Researcher: This site mixes greasy side chains, charged groups and the backbone of a strand, and a binder must somehow suit them all. The target is antibiotic biosynthesis monooxygenase from Actinobacillus delphinicola.

Target sequence: MSIVLIATIRAKAEFRDEIKTACEQMVKPSLADRGCEAYRLHLNTKDANEFVFYEVWQDASAIEAHNQSAHFQKFLSEIDGKCESVEIKELALI

Starting minibinder: SMEKEEREEKEDRVEELLERLGKRPNGSVVNFLLQNMRLSRERVAGMEDGPEIMKMFLRSVLPAIKNLAKGKEKEPDVKELLSVIKELIQ

Predicted structure:
Amino acid sequence: MSIVLIATIRAKAEFRDEIKTACEQMVKPSLADRGCEAYRLHLNTKDANEFVFYEVWQDASAIEAHNQSAHFQKFLSEIDGKCESVEIKELALI
Amino acid sequence: SMEKEEREEKEDRVEELLERLGKRPNGSVVNFLLQNMRLSRERVAGMEDGPEIMKMFLRSVLPAIKNLAKGKEKEPDVKELLSVIKELIQ
Repeated sequence: MSIVLIATIRAKAEFRDEIKTACEQMVKPSLADRGCEAYRLHLNTKDANEFVFYEVWQDASAIEAHNQSAHFQKFLSEIDGKCESVEIKELALI
Repeated sequence: SMEKEEREEKEDRVEELLERLGKRPNGSVVNFLLQNMRLSRERVAGMEDGPEIMKMFLRSVLPAIKNLAKGKEKEPDVKELLSVIKELIQ
């Protein structure tokens, strides 16, 4: 059974455009990661500073490899100090 | 070479220290890394290579922790966090 992740990035207003770009740059490399079944970026229609990733991964080892990727590390460095919050949830189908 | 019980105790301590640092101003990435660490520990529990996966996770996130700690390296919580991570990634 695939694993679903929801990552929510709430940008500080003054950094919103930089955070949007950093998030956008994650999509193509993450789709190429082994076991990535979906990697979609969304904007909250009621909050222009809130970005949400919907991710589907084949298994736990795919997620762990993604977390160790160069693009994940680059993302962390680009958003550091520029977000109000960054959150992640792991979901199971019920 | 670290025994399982000792490793788990140190990982628990890393989480505790990350939680403290993640509550600071500009601590959002540290708090995200804490959330990922908790999920990763559960995912790799029971995997034969789980300890190595956690070691690699800690190596990959150490730069972000060091950047948040820049200028604060002498603080007891920061010193302990970096020390425990270094022990775990050996």

Modeller: Every structure here, and every gain, loss or tie, is a computational estimate rather than a measurement. Each design is compared with the reference, the best so far. Replacements are in the binder, and the residues they touch are the target's.

Researcher: Phe57, in the third helix, only grazes Gln68. Would you expect Phe57→Leu to help the binder engage the target?

Modeller: No, predicted engagement seems unaffected. Leucine rests against Asn67, and the ring appears dispensable. The reference stays.

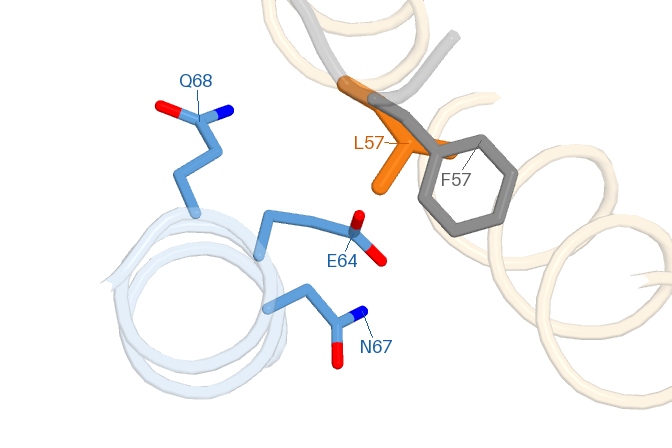
Phe57→Leu near target Glu64, Asn67 and Gln68, with the old side chain gray, the new one orange and target residues blue. Dashes in these pictures mark polar contacts in a single prediction; the text counts only contacts that most of the models share.

Researcher: Phe32, in the second helix, lies against Phe72, Leu76, Val86, Glu87 and Ile88. Hypothetically, would Phe32→Ile make binding worse or better?

Modeller: Much worse, in the prediction. Isoleucine reaches only Leu76 and Val86. It is hydrophobic, but probably cannot span this patch between the target's helix and strand.

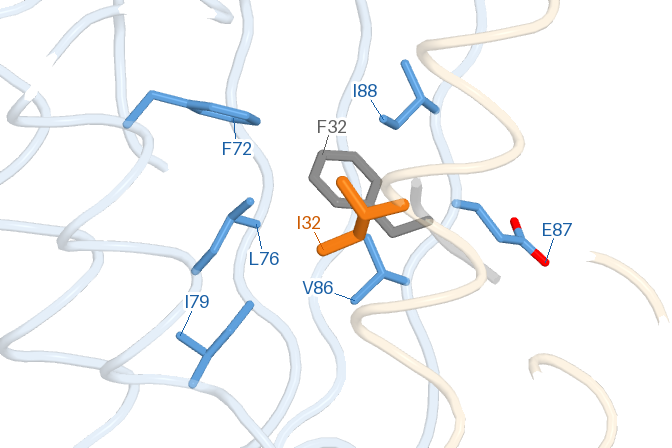
Phe32→Ile with target Phe72, Leu76, Val86 and Ile88.

Researcher: Any binding benefit from Phe32→His, another ring for that patch?

Modeller: None. It's a large predicted liability. No reliable pose emerges, so I can't describe contacts. A smaller, polar ring may be poorly suited to such oily surroundings.

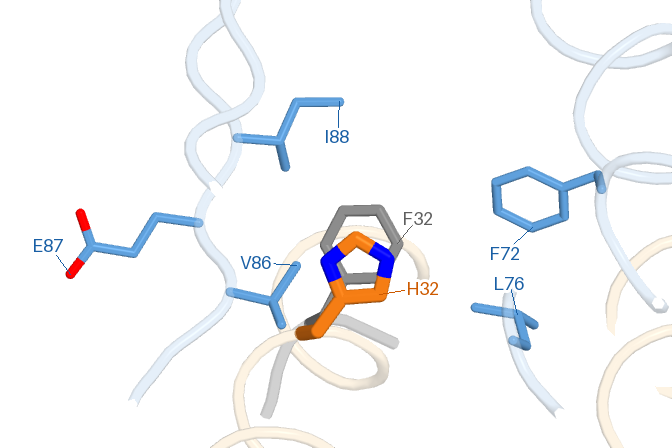
Phe32→His, laid onto the reference pose, with target Phe72, Leu76, Val86 and Ile88.

Researcher: Leu39 sits against Ile88 and Glu90. Would you expect Leu39→Asn to help?

Modeller: No, it should hinder engagement badly. Asparagine hardly reaches either residue, and its polar amide is probably a poor cover for target Ile88.

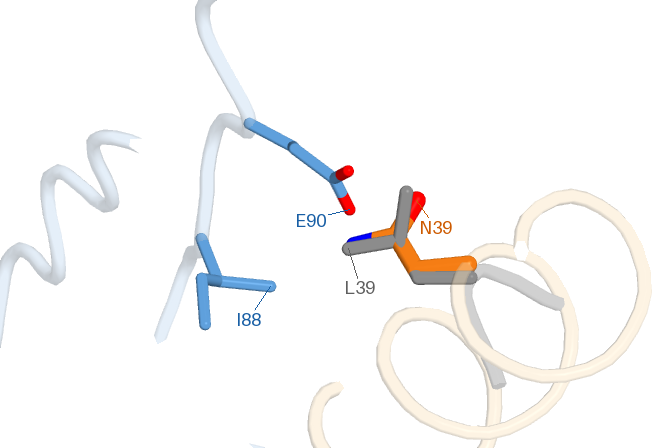
Leu39→Asn with target Ile88 and Glu90.

Researcher: Val61 has no lasting contact with the target. Would Val61→Gln make binding worse or better?

Modeller: Neither, as modelled. Glutamine hydrogen-bonds to the backbone of Asn67, and binder Asn36 and Ser40 also bond to that residue. Added hydrogen bonds may merely repay the cost of displacing water. We keep valine.

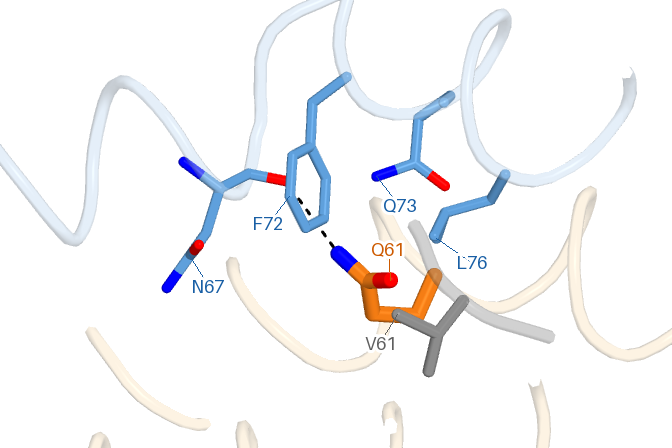
Val61→Gln near target Asn67, Phe72, Gln73 and Leu76.

Researcher: Back to Phe32 and its hydrophobic patch. Any benefit from Phe32→Val?

Modeller: None, and the predicted loss is large. Like isoleucine, valine touches only Leu76 and Val86. Binder Ser28 also loses its hydrogen bond to the backbone of target Cys83, suggesting that the ring helps seat its neighbours.

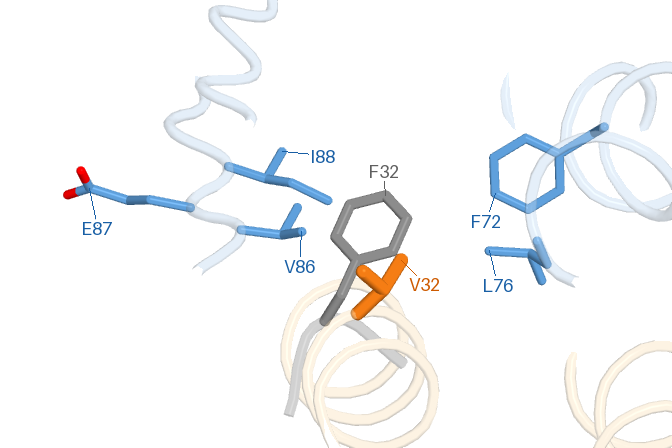
Phe32→Val with target Phe72, Leu76, Val86 and Ile88.

Researcher: Would you expect Leu39→Met to help where leucine meets Ile88 and Glu90?

Modeller: No, it should hinder engagement, though less than asparagine. Methionine touches both residues, so the contacts don't explain the drop. Its flexible, unbranched chain may fit less snugly.

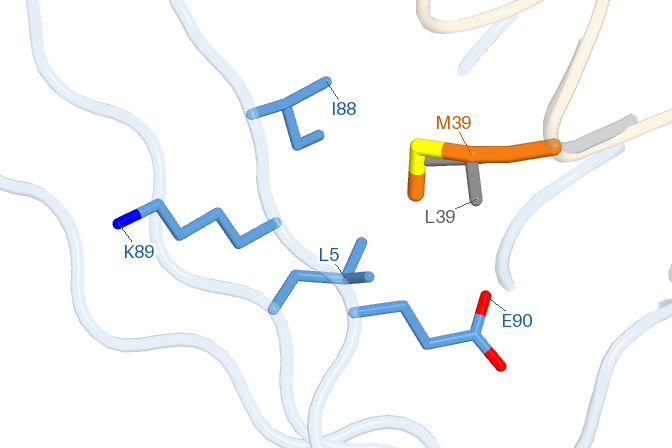
Leu39→Met with target Leu5, Ile88, Lys89 and Glu90.

Researcher: Gln35 hydrogen-bonds to the backbone of Val86 and Ile88, and leans on Glu87 and Ile88. Is Gln35→Glu worse or better?

Modeller: Worse, by prediction. Only the bond to Ile88 survives. Glutamine's amide both donates and accepts hydrogen bonds, whereas glutamate only accepts, which likely leaves the strand partly unsatisfied.

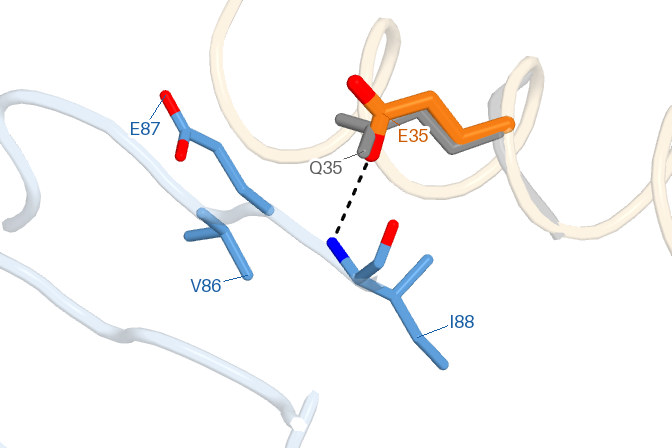
Gln35→Glu with target Val86, Glu87 and Ile88.

Researcher: Arg43 forms salt bridges with Glu64 and Glu90 and touches Ala60 and Ile63. Any benefit from Arg43→Tyr?

Modeller: None. It's a severe predicted liability. Tyrosine contacts Ile3, Ala60 and Ile63 and hydrogen-bonds to Glu90, but both salt bridges vanish. Extra packing apparently cannot replace a positive charge between two acids.

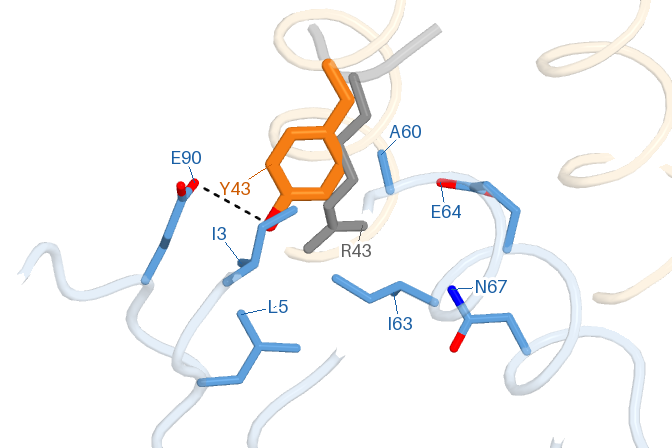
Arg43→Tyr with target Ile3, Ala60, Ile63, Glu64 and Glu90.

Researcher: Ser60 touches and hydrogen-bonds to Gln73. Should Ser60→Thr help?

Modeller: No, modelled engagement is about the same. Threonine loses the bond but lies against both Gln68 and Gln73, perhaps an even trade. Serine stays.

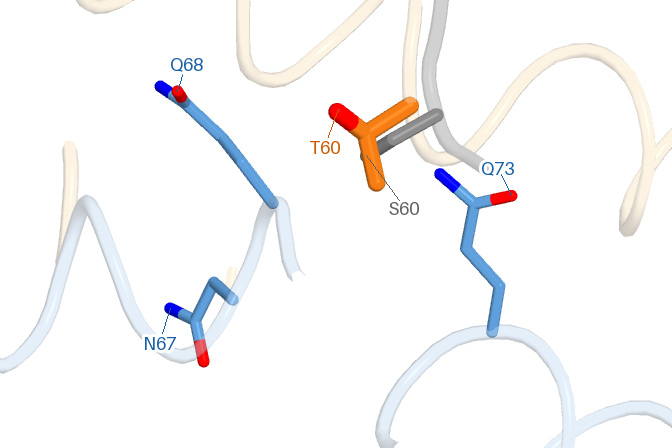
Ser60→Thr with target Asn67, Gln68 and Gln73.

Researcher: Would Phe32→Gly, removing the side chain from the hydrophobic patch, be worse or better?

Modeller: Worse, although the predicted loss is smaller than with isoleucine, valine or histidine. Glycine only brushes Val86 and Ile88. Binder Asn36 picks up target Asn67 and Ile88, which may partly compensate. Side-chain size alone clearly doesn't set the order.

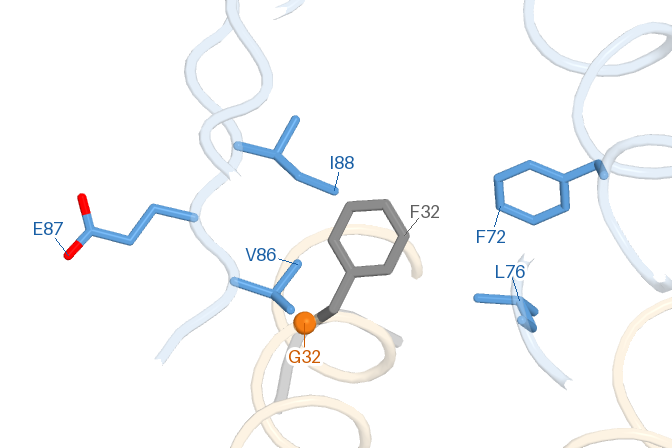
Phe32→Gly with target Phe72, Leu76, Val86 and Ile88.

Researcher: Arg43 bridges Glu64 and Glu90. Any benefit from reversing its charge with Arg43→Glu?

Modeller: None, with a heavy predicted penalty. Glutamate still touches Ala60, but forms neither salt bridge and sits near Glu90, which probably repels it. Together with tyrosine, that points to a need for positive charge.

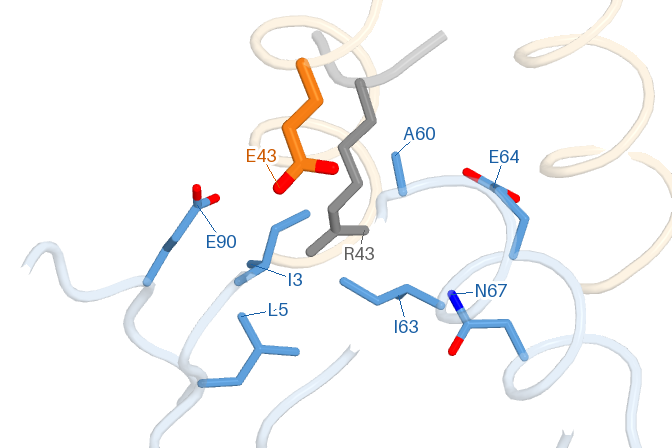
Arg43→Glu with target Ala60, Ile63, Glu64 and Glu90.

Researcher: Leu33 rests on Leu76. Would you expect Leu33→Ile to help?

Modeller: No, predicted engagement seems unchanged. Isoleucine only skims Leu76, so that contact probably contributes little. The starting design remains the reference.

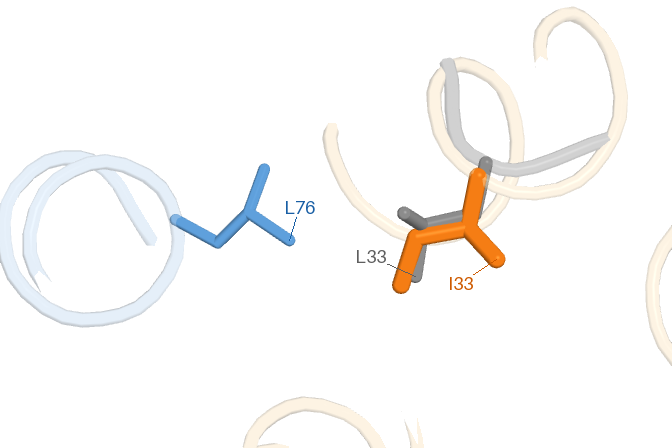
Leu33→Ile with target Leu76.

Researcher: Asn36 makes only glancing contact with Asn67 and Ile88. Would Asn36→Gln be worse or better?

Modeller: Better, in the prediction, and it becomes the reference. Glutamine settles against Ile88, probably because its extra methylene supplies the reach. Contacts shift elsewhere too: binder Val29 gains target Leu76, binder Arg43 gains target Ile3, and binder Ile53 moves from target Glu64 to Ala60. The gain may therefore be partly indirect.

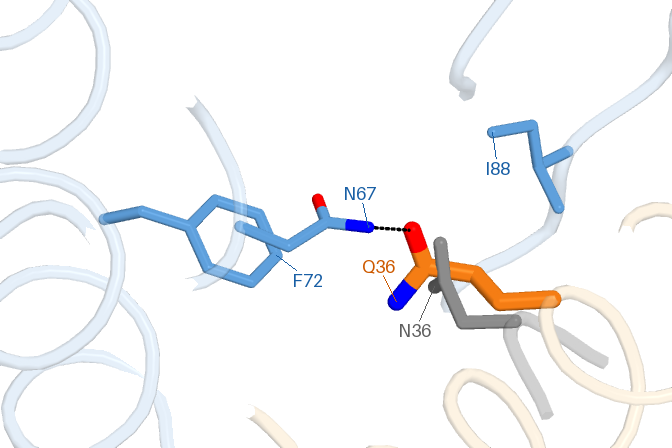
Asn36→Gln with target Asn67, Phe72 and Ile88.

Researcher: With Gln36 in place, Leu39 still touches Ile88 and Glu90. Any benefit from Leu39→Ile?

Modeller: No predicted benefit, no harm. Isoleucine keeps both contacts and adds Lys89, while binder Arg43 loses target Ile3 and Ile63. Given the asparagine and methionine results, a branched hydrocarbon seems to suit this spot. Leucine stays.

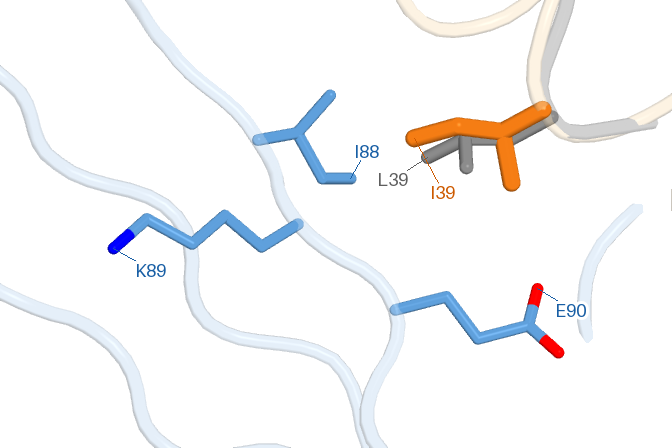
Leu39→Ile with target Ile88, Lys89 and Glu90.

Researcher: Gln35 still bonds to the backbone of Val86 and Ile88 and touches Glu87. Would you expect Gln35→Ile to help?

Modeller: No, it should hinder engagement greatly. Isoleucine lies against Ile88, but its side chain cannot hydrogen-bond. Glutamate kept one bond and suffered less, which suggests that pairing with the backbone is this position's main job.

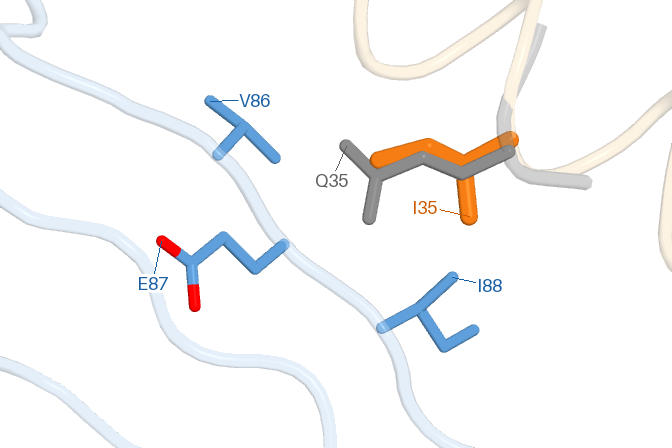
Gln35→Ile with target Val86, Glu87 and Ile88.

Researcher: Pro63, in the third helix, scarcely reaches Gln73. Is Pro63→Gln worse or better?

Modeller: Better, as computed, so it joins Gln36 in the reference. Glutamine packs against Gln73, and the binder's own Asn67 gains a hydrogen bond to that same target residue. Removing proline also restores a backbone NH, which may steady the helix, though this design cannot separate those effects.

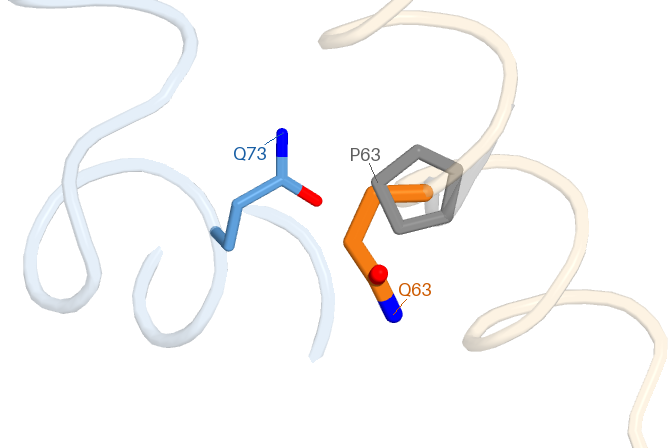
Pro63→Gln with target Gln73.

Researcher: Asn26, in a loop, hydrogen-bonds to Lys12 and touches Gly81. Any benefit from Asn26→Asp?

Modeller: No benefit or harm is predicted. Aspartate forms a salt bridge with Lys12 and keeps Gly81. At the interface's edge, water may screen the charges enough to erase any advantage. Asparagine stays.

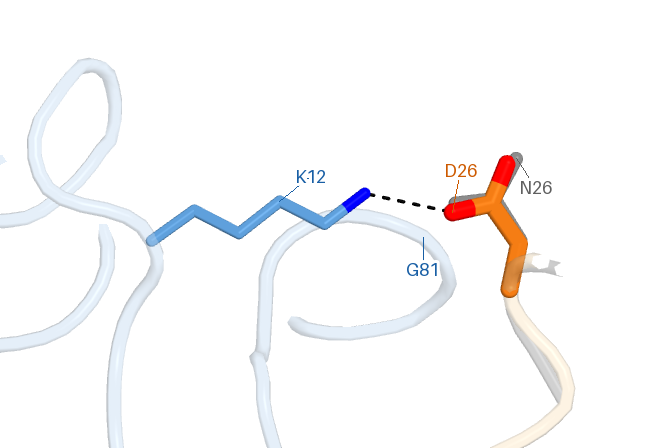
Asn26→Asp with target Lys12 and Gly81.

Researcher: Which design comes out best overall?

Modeller: The one carrying Asn36→Gln/Pro63→Gln. Its predicted binding is far better than the start's, and its interface is modelled with confidence.

Final sequence: SMEKEEREEKEDRVEELLERLGKRPNGSVVNFLLQQMRLSRERVAGMEDGPEIMKMFLRSVLQAIKNLAKGKEKEPDVKELLSVIKELIQ

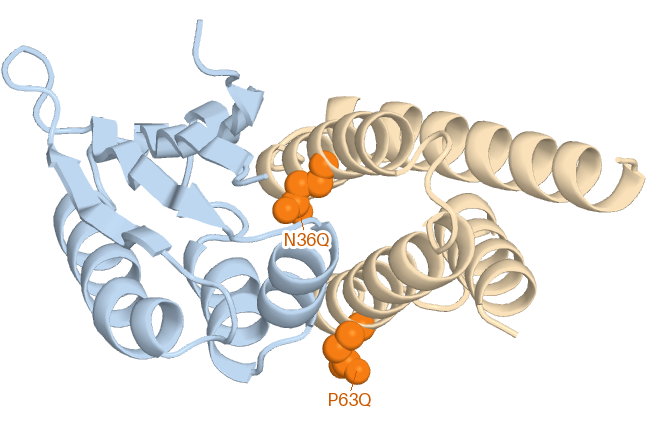
The final complex, with the target pale blue, the binder pale orange and side chains differing from the start as orange spheres.

Researcher: What does this target want from a binder?

Modeller: The predictions favor an interface carried by the binder's second helix. Position 32 needs phenylalanine's broad, nonpolar ring across target Phe72, Leu76, Val86 and Ile88. Position 35 needs glutamine's amide to pair with the backbone of target Val86 and Ile88. Position 39 takes leucine or isoleucine against target Ile88, and position 43 needs arginine between target Glu64 and Glu90.

Around that core, they favor glutamine at binder position 36, which in the final model touches target Ile88 and hydrogen-bonds to target Asn67, and glutamine at 63, against target Gln73. Binder positions 26, 33, 57, 60 and 61 tolerate the replacements tried, and a new hydrogen bond or salt bridge there need not pay. The changes to avoid are shrinking the ring at 32 or making it polar, losing the amide at 35, placing asparagine or methionine at 39, and removing or reversing the charge at 43.